# Substitutions at the Interface of an Antibody Fv and a Bacterial Toxin

The target, a bacterial toxin or one domain of it: MKNFEWNEEKNKWLRERRDISFEEIAFYIENGGLLDTYKHPNQDRYHRQSIFVVRTDSYMYIVPYLEEESYYFLKTIIPHSRAKKRYSEGGK

The starting antibody Fv: VH: QVQLQESGPGLVKPSETLSLTCAVSGYSSSFPRYLGWIRQPPGKGLEWIGSILDNEYTSYNPSLKSRVTISVDTSKNQFSLKLSSVTAADTAVYYCAGGEGFDLVFENWGQGTLVTVSS VL: QSVLTQPPSVSAAPGQKVTISCSGSSSSTARLDISWYQQLPGTAPKLLIYDNSKRLSGIPDRFSGSKSGTSATLGITGLQTGDEADYYCGTETSSELLVFGGGTKLEIK

A model of the two together, with the target as the first chain:
Amino acid sequence: MKNFEWNEEKNKWLRERRDISFEEIAFYIENGGLLDTYKHPNQDRYHRQSIFVVRTDSYMYIVPYLEEESYYFLKTIIPHSRAKKRYSEGGK
Amino acid sequence: QVQLQESGPGLVKPSETLSLTCAVSGYSSSFPRYLGWIRQPPGKGLEWIGSILDNEYTSYNPSLKSRVTISVDTSKNQFSLKLSSVTAADTAVYYCAGGEGFDLVFENWGQGTLVTVSS
Amino acid sequence: QSVLTQPPSVSAAPGQKVTISCSGSSSSTARLDISWYQQLPGTAPKLLIYDNSKRLSGIPDRFSGSKSGTSATLGITGLQTGDEADYYCGTETSSELLVFGGGTKLEIK
Repeated sequence: MKNFEWNEEKNKWLRERRDISFEEIAFYIENGGLLDTYKHPNQDRYHRQSIFVVRTDSYMYIVPYLEEESYYFLKTIIPHSRAKKRYSEGGK
Repeated sequence: QVQLQESGPGLVKPSETLSLTCAVSGYSSSFPRYLGWIRQPPGKGLEWIGSILDNEYTSYNPSLKSRVTISVDTSKNQFSLKLSSVTAADTAVYYCAGGEGFDLVFENWGQGTLVTVSS
Repeated sequence: QSVLTQPPSVSAAPGQKVTISCSGSSSSTARLDISWYQQLPGTAPKLLIYDNSKRLSGIPDRFSGSKSGTSATLGITGLQTGDEADYYCGTETSSELLVFGGGTKLEIK
């Protein structure tokens, strides 16, 4: 797993507004919370854009990121009801 | 192809609510997308009003936030703008727009609709 | 105070080259990606450039974008009379807000 990087002003905003941080996401990715990874379907337009689907203790998230040569740059953390339904205990 | 089209009254009285709908078609990707409203007063620049991500998560321009609601009707493939307590300063061309990237970058725009706030 | 500052206007002759600047007001804008929009008279804005330098499919390569620190530049070469338009830079802030520059009117003389 490449190292994770992010914008710290965005991280502060996420903690304040969404009660989740990139540090927490990185922890869950590395400790069994990474449920899926997929690339943007339009690679011509959205080169290097990909998504981690991450389960935490409290919720499920989509985490858009850019893949660089030596690190993943995490862009934001989005609570996502479709991912919750798909990967929840009660759904498939 | 992706198409967006604004609709709603072109004339709104002061203190009332401006209400617009955007019909959206042609998106087939399941990837998260932004839908947003942008306005432009006559002869002036662009002002982002707000956006909704993945039909769920709204962000609003702080200068308008107390007066703005953006919502989605997925059964009709529409999203809407409500702007309450309007004044003459809210007279503008209103655009709806959409994009599928991770940033607020709008690759598809409606043609715009002029809304005039006048007695 | 505007987050993104653009000159109000630029002008050049057909066939020439122009650049349009977009300057961030703080060091935090150095990590933000810049987009560029063209607005022809009486029409909706049209996305030209995203991620600082990536052209949208169908945009001619005489349009280019670059960014260094808090400053971004739209370059247009081989100017045509049809390029006469308003040009806006835009960015998403760390707080998920979209901010546009004030716009630059390009006059072709």

In the starting model, the heavy chain (HC) covers a largely nonpolar target patch around Ile51, Pro64 and Ile78. The light chain (LC) meets target Lys10, Trp13 and Arg18, and both chains touch target Arg45. Antibody residues are marked HC or LC and numbered sequentially along each chain; unmarked residues are the target's. All structures and binding effects here are computed, not measured.

## Design 1

Changing HC phenylalanine 102 to tryptophan leaves the ranking essentially unchanged. The larger CDR-H3 ring keeps Gln49 and Pro64, adding Lys75 and a backbone hydrogen bond to Gln49, but gives up Ser50 and Ile51. The starting Fv remains the current lead.

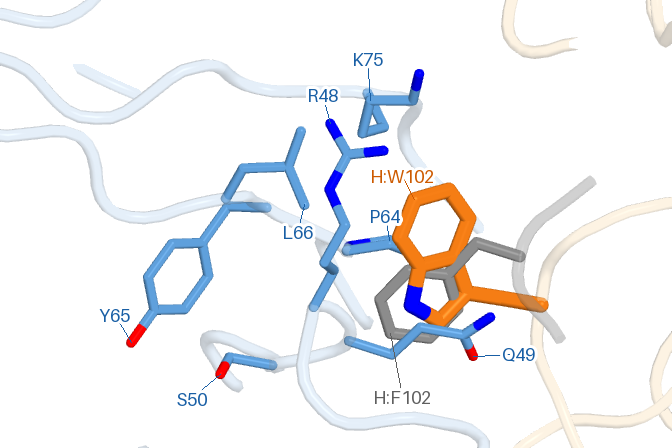
HC phenylalanine 102 to tryptophan near Gln49, Pro64 and Lys75, with the old side chain gray, the new one orange and target residues blue. The close-ups each come from a single predicted structure, whose polar contacts are dashed; the text goes by what most predictions agree on, which may be fewer bonds.

## Design 2

LC serine 95 to phenylalanine makes no clear difference to predicted binding. The serine rests against Trp13, whereas the ring only grazes Asn7, and neighboring LC Ser94 loses its packing. New heavy-chain contacts may compensate.

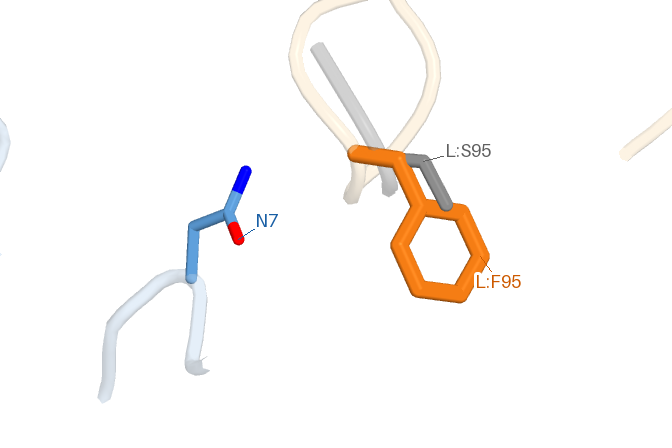
LC serine 95 to phenylalanine near Asn7, with the old binder superimposed on the new pose.

## Design 3

Together, HC serine 30 to tyrosine and HC phenylalanine 31 to leucine bring a large predicted loss. HC Ser30 has no stable contact, while HC Phe31 lies against Tyr38, His40, Pro41 and Ile51. The variant cannot be placed reliably, so its contacts offer no explanation.

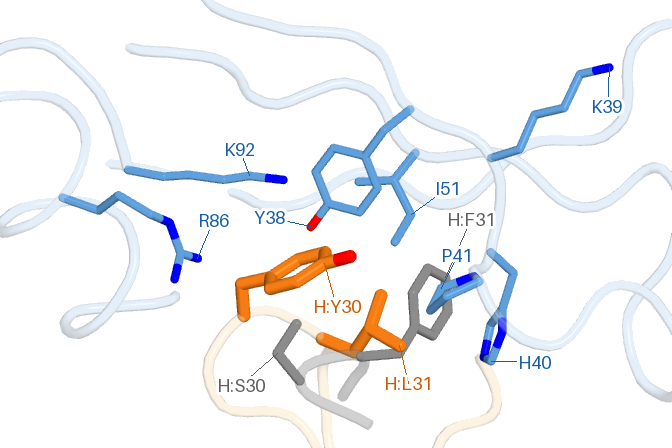
HC serine 30 to tyrosine and phenylalanine 31 to leucine near Tyr38, His40, Pro41 and Ile51.

## Design 4

With HC serine 29 to valine, HC phenylalanine 102 to tyrosine and LC serine 95 to methionine, the design ranks lower. HC Val29 stays clear of the target, and LC Met95 keeps Trp13. HC Tyr102 retains Ile51 and Pro64, but HC Pro32 loses Ile51. A hydroxyl may be costly in this nonpolar patch, though its effect is not isolated.

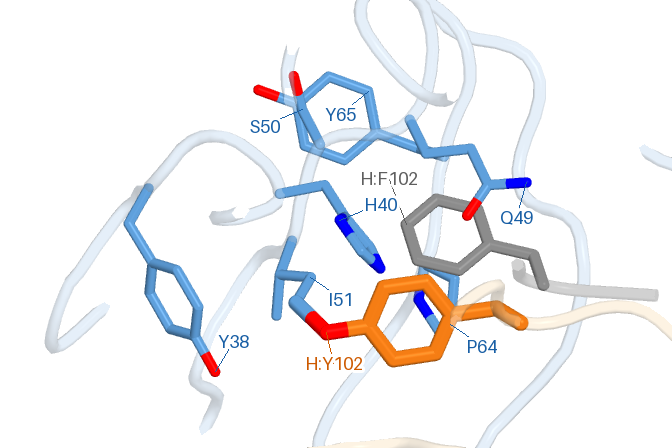
HC phenylalanine 102 to tyrosine near His40, Ile51 and Pro64.

## Design 5

LC serine 94 to phenylalanine gives a predicted gain. This CDR-L3 position keeps its backbone hydrogen bond to Lys10 and extends its packing from Glu9 and Lys10 to Asn7. The ring probably covers the hydrocarbon stems of these polar side chains better than serine can. This design becomes the current lead.

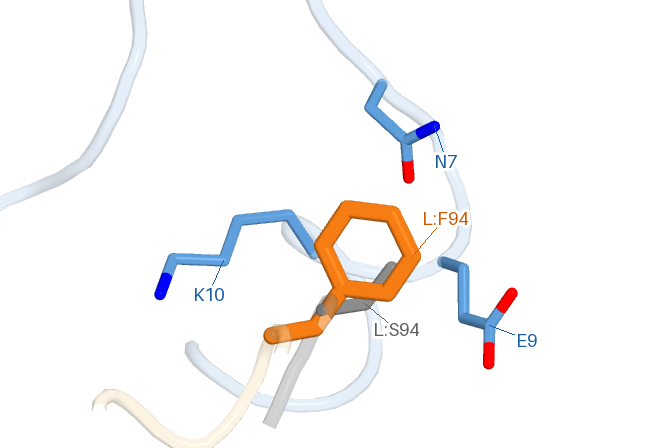
LC serine 94 to phenylalanine beside Asn7, Glu9 and Lys10.

## Design 6

Combining HC aspartate 54 to glutamate, LC leucine 56 to glutamine and LC serine 57 to glutamine leaves the design about level with the current lead. The longer acid loses a hydrogen bond to His80 and a salt bridge to Arg82. LC Gln56 replaces packing on Arg45 with a hydrogen bond, perhaps an offset, and LC Gln57 makes no lasting contact.

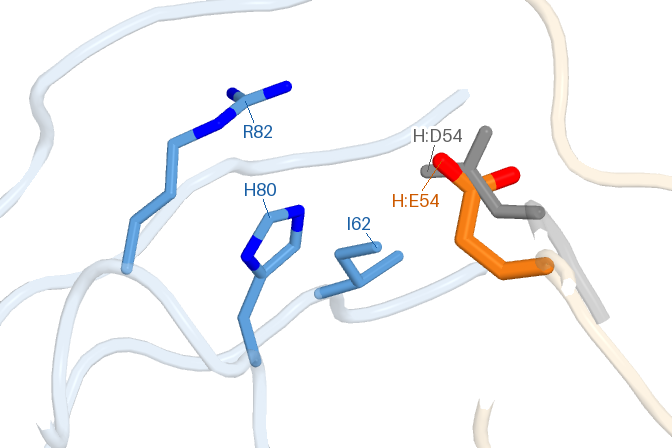
HC aspartate 54 to glutamate near Ile62, His80 and Arg82.

## Design 7

The pair HC tyrosine 57 to isoleucine and HC phenylalanine 102 to tryptophan is predicted to bind better. HC Ile57 gives up a hydrogen bond to Arg18 but keeps Ile78 and adds His80. HC Trp102 now retains Ile51 and Pro64 while reaching Tyr38, His40 and Tyr87. Since tryptophan alone was neutral in Design 1, any benefit from it seems to depend on context. Both substitutions join the current lead.

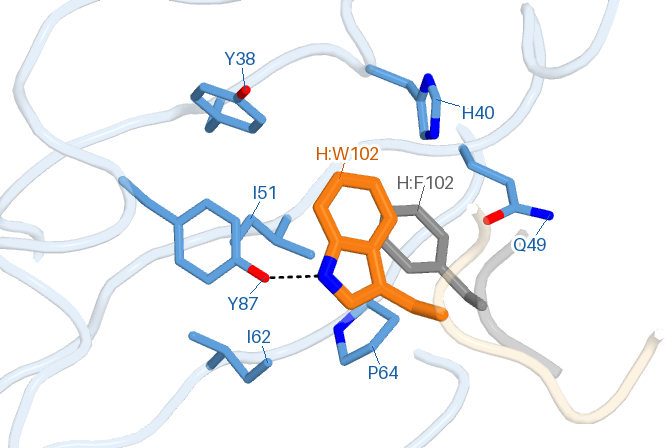
HC phenylalanine 102 to tryptophan among Tyr38, His40, Ile51, Pro64 and Tyr87.

## Design 8

A predicted loss follows HC serine 30 to isoleucine with LC arginine 31 to threonine. HC Ile30 adds packing on Tyr38, and LC Thr31 merely brushes Asn7, as the arginine does. These contacts do not account for the decline.

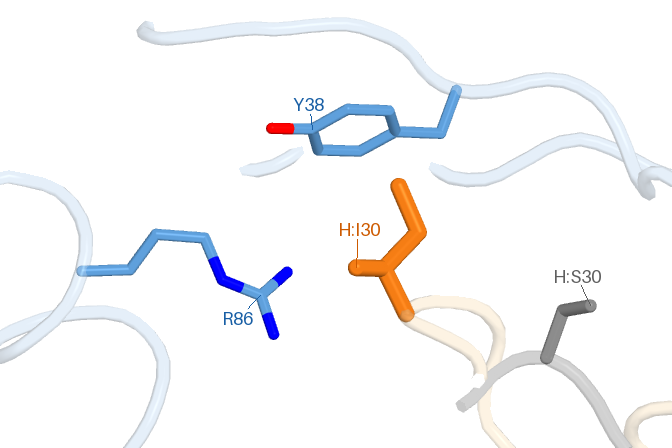
HC serine 30 to isoleucine near Tyr38 and Arg86, with the old binder superimposed on the new pose.

## Design 9

HC tryptophan 102 to tyrosine with LC phenylalanine 94 to glycine ranks far lower. The tyrosine keeps Ile51 and Pro64 and reaches Ile62 and Ile78, but leaves Tyr38, His40 and Tyr87. The glycine retains only the backbone bond to Lys10. Reduced aromatic coverage at either site could be responsible.

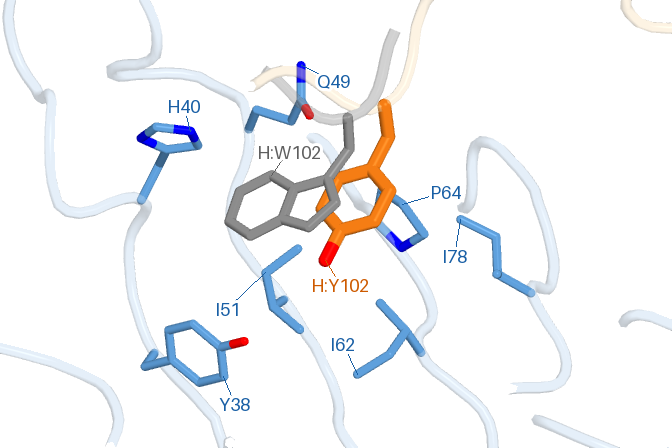
HC tryptophan 102 to tyrosine near Ile51, Ile62, Pro64 and Ile78.

## Design 10

When HC arginine 33 changes to methionine, the design is predicted to bind worse. The arginine hydrogen-bonds to His40 and Tyr87, whereas methionine lacks its donor groups and finds no stable partner. HC Asp103 also loses its bond to Gln49, suggesting that the arginine helps organize nearby loops.

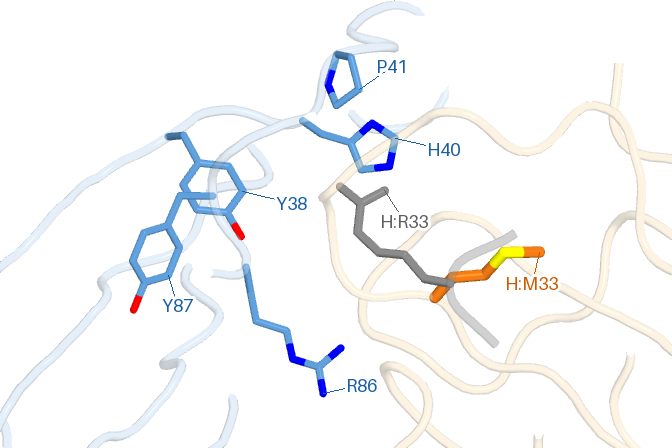
HC arginine 33 to methionine near His40 and Tyr87.

## Design 11

HC aspartate 54 to asparagine, HC glutamate 100 to glutamine and LC phenylalanine 94 to aspartate produce a large predicted loss. HC Asn54 forfeits hydrogen bonds and a salt bridge, here to Arg86, and HC Gln100 loses Tyr46. LC Asp94 sheds the ring's packing and puts a negative charge near Glu9. Any of these could contribute.

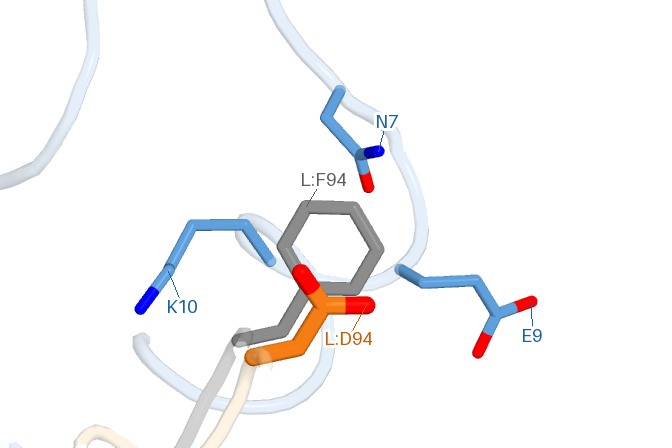
LC phenylalanine 94 to aspartate beside Asn7, Glu9 and Lys10.

## Design 12

LC tyrosine 50 to leucine ranks lower. Leucine at this framework position packs against Arg45 and Tyr46 but cannot reproduce the tyrosine's hydrogen bond to the Arg45 backbone. The hydroxyl appears to be worth more than the added packing.

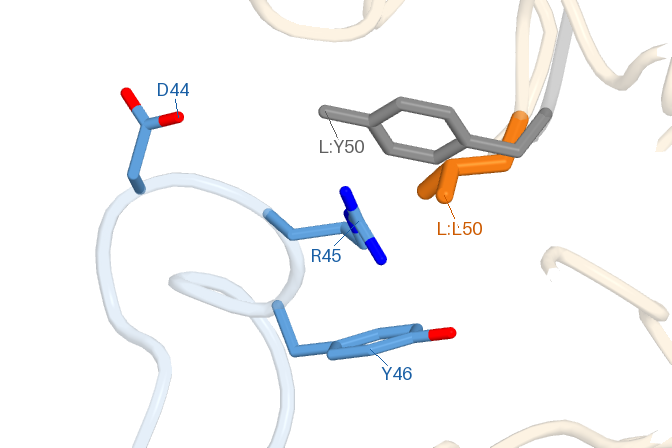
LC tyrosine 50 to leucine beside Asp44, Arg45 and Tyr46.

## Design 13

Changing HC glycine 101 to glutamine causes a large predicted loss. The glycine lightly touches His40, Tyr46 and Gln49. Glutamine packs on Tyr46, but HC Glu100 loses its own packing there and HC Trp102 loses its backbone bond to Gln49. CDR-H3 probably needs glycine's small size or backbone freedom to seat these neighbors.

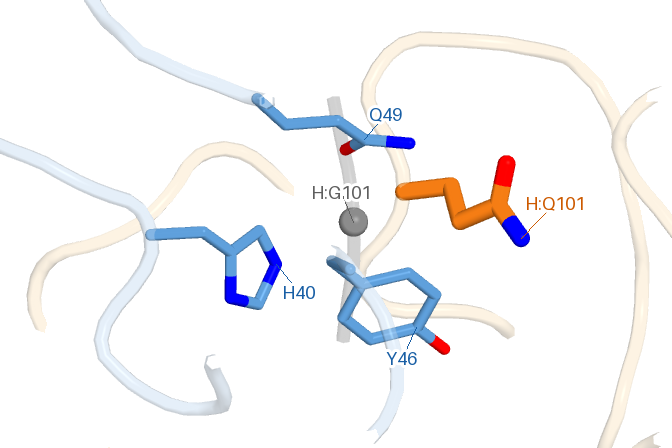
HC glycine 101 to glutamine among His40, Tyr46 and Gln49.

## Design 14

With HC phenylalanine 31 to isoleucine, HC glutamate 107 to aspartate and LC lysine 54 to tyrosine, the design ranks higher. HC Phe31 has by now lost steady contact, and isoleucine only skims Pro41. HC Asp107 preserves the Arg45 salt bridge and Tyr46 hydrogen bond while adding packing on Arg45.

Unlike the unengaged lysine, LC Tyr54 lies against His47 and Arg48 and hydrogen-bonds to the latter. A neutral ring plausibly suits this basic loop better, although no substitution is tested alone. All three pass into the current lead.

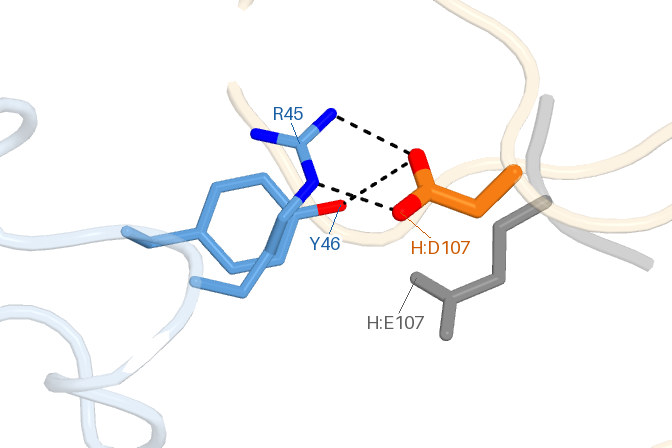
HC glutamate 107 to aspartate beside Arg45 and Tyr46.

## Design 15

The combination of HC glutamate 100 to valine, LC phenylalanine 94 to histidine and LC glutamate 96 to aspartate is predicted to bind much worse. LC His94 keeps the same partners. HC Val100 loses backbone bonds to His40 and Tyr46, while the shorter LC Asp96 holds Lys10 and Arg18 but misses Thr76. The lost hydrogen bonds are a possible cause.

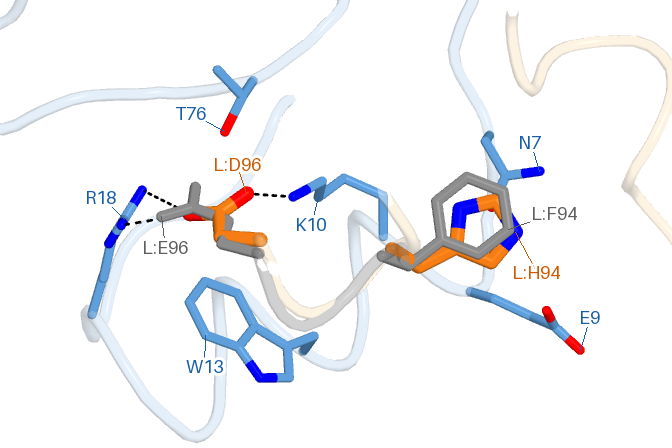
LC phenylalanine 94 to histidine and glutamate 96 to aspartate near Lys10, Trp13, Arg18 and Thr76.

## Design 16

LC serine 95 to proline ranks far lower. The serine sits against Trp13, but the variant has no dependable pose. Because phenylalanine was tolerated here earlier, proline's backbone constraint is a likelier cause than its size.

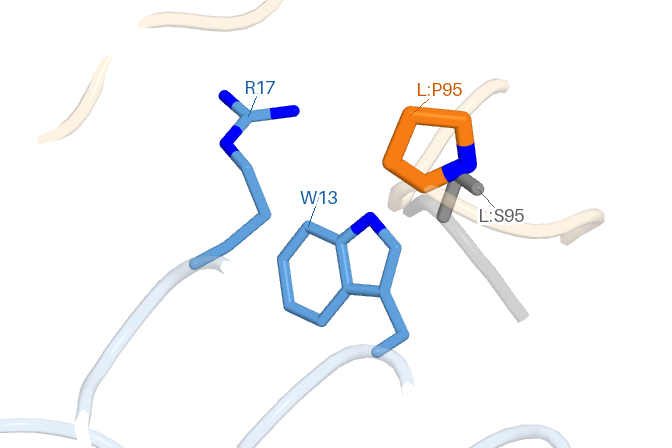
LC serine 95 to proline near Trp13 and Arg17.

## Design 17

A large predicted loss accompanies HC arginine 33 to phenylalanine with HC aspartate 103 to leucine. The arginine has no regular target contact in the current lead, and the ring adds Ile78. The leucine trades a hydrogen bond to Gln49 for packing on Lys75, while HC Gly101 loses its bond to Tyr46. The polar pair may help position CDR-H3.

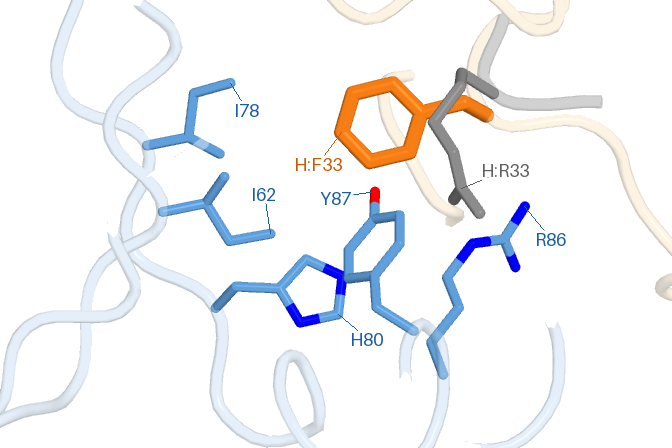
HC arginine 33 to phenylalanine near Ile62, Ile78 and His80.

## Design 18

LC aspartate 51 to histidine with LC serine 95 to alanine is predicted to bind far worse. The alanine keeps Trp13, but the histidine loses the salt bridge to Arg48, and HC Trp102 slips off Ile62 and Ile78. The missing charge is a plausible, though unisolated, cause.

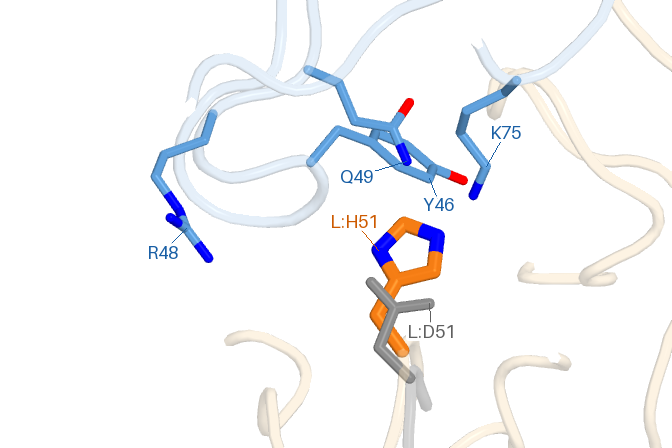
LC aspartate 51 to histidine near Arg48, Gln49 and Lys75.

## What the target asks of a binder

Design 14 is the best overall, ranking far above the start with a confidently predicted interface. It carries HC Ile31, Ile57, Trp102 and Asp107, and LC Tyr54 and Phe94.

Its sequence: VH: QVQLQESGPGLVKPSETLSLTCAVSGYSSSIPRYLGWIRQPPGKGLEWIGSILDNEITSYNPSLKSRVTISVDTSKNQFSLKLSSVTAADTAVYYCAGGEGWDLVFDNWGQGTLVTVSS VL: QSVLTQPPSVSAAPGQKVTISCSGSSSSTARLDISWYQQLPGTAPKLLIYDNSYRLSGIPDRFSGSKSGTSATLGITGLQTGDEADYYCGTETFSELLVFGGGTKLEIK

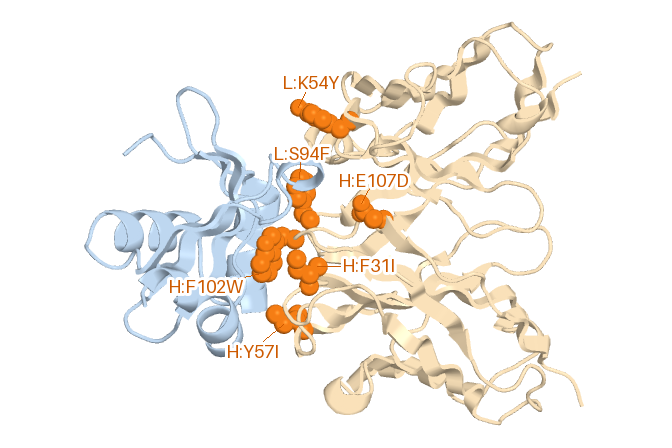
The final complex, with the target pale blue, the binder pale orange and side chains that differ from the start as orange spheres.

The predictions favor nonpolar coverage of the target's Ile51, Ile62, Pro64, Ile78 and Pro79, supplied by HC Trp102, Leu53 and Ile57. They also favor aromatic rings at its polar edges: LC Phe94 against Glu9 and Lys10, LC Tyr50 at Arg45, and LC Tyr54 at His47 and Arg48. Acids meet the basic residues, with HC Asp107 paired to Arg45, LC Asp51 to Arg48, and LC Glu96 to Lys10 and Arg18. HC residues 100 to 102 anchor CDR-H3 through backbone bonds to His40, Tyr46 and Gln49.

The clearest predicted penalties come from enlarging HC Gly101, placing proline at LC 95, and replacing HC Arg33 or LC Tyr50 with nonpolar side chains. Evidence from combined substitutions also argues against altering HC Glu100, shrinking LC Phe94 or removing the charge of LC Asp51. Added packing is best avoided when it costs these polar contacts.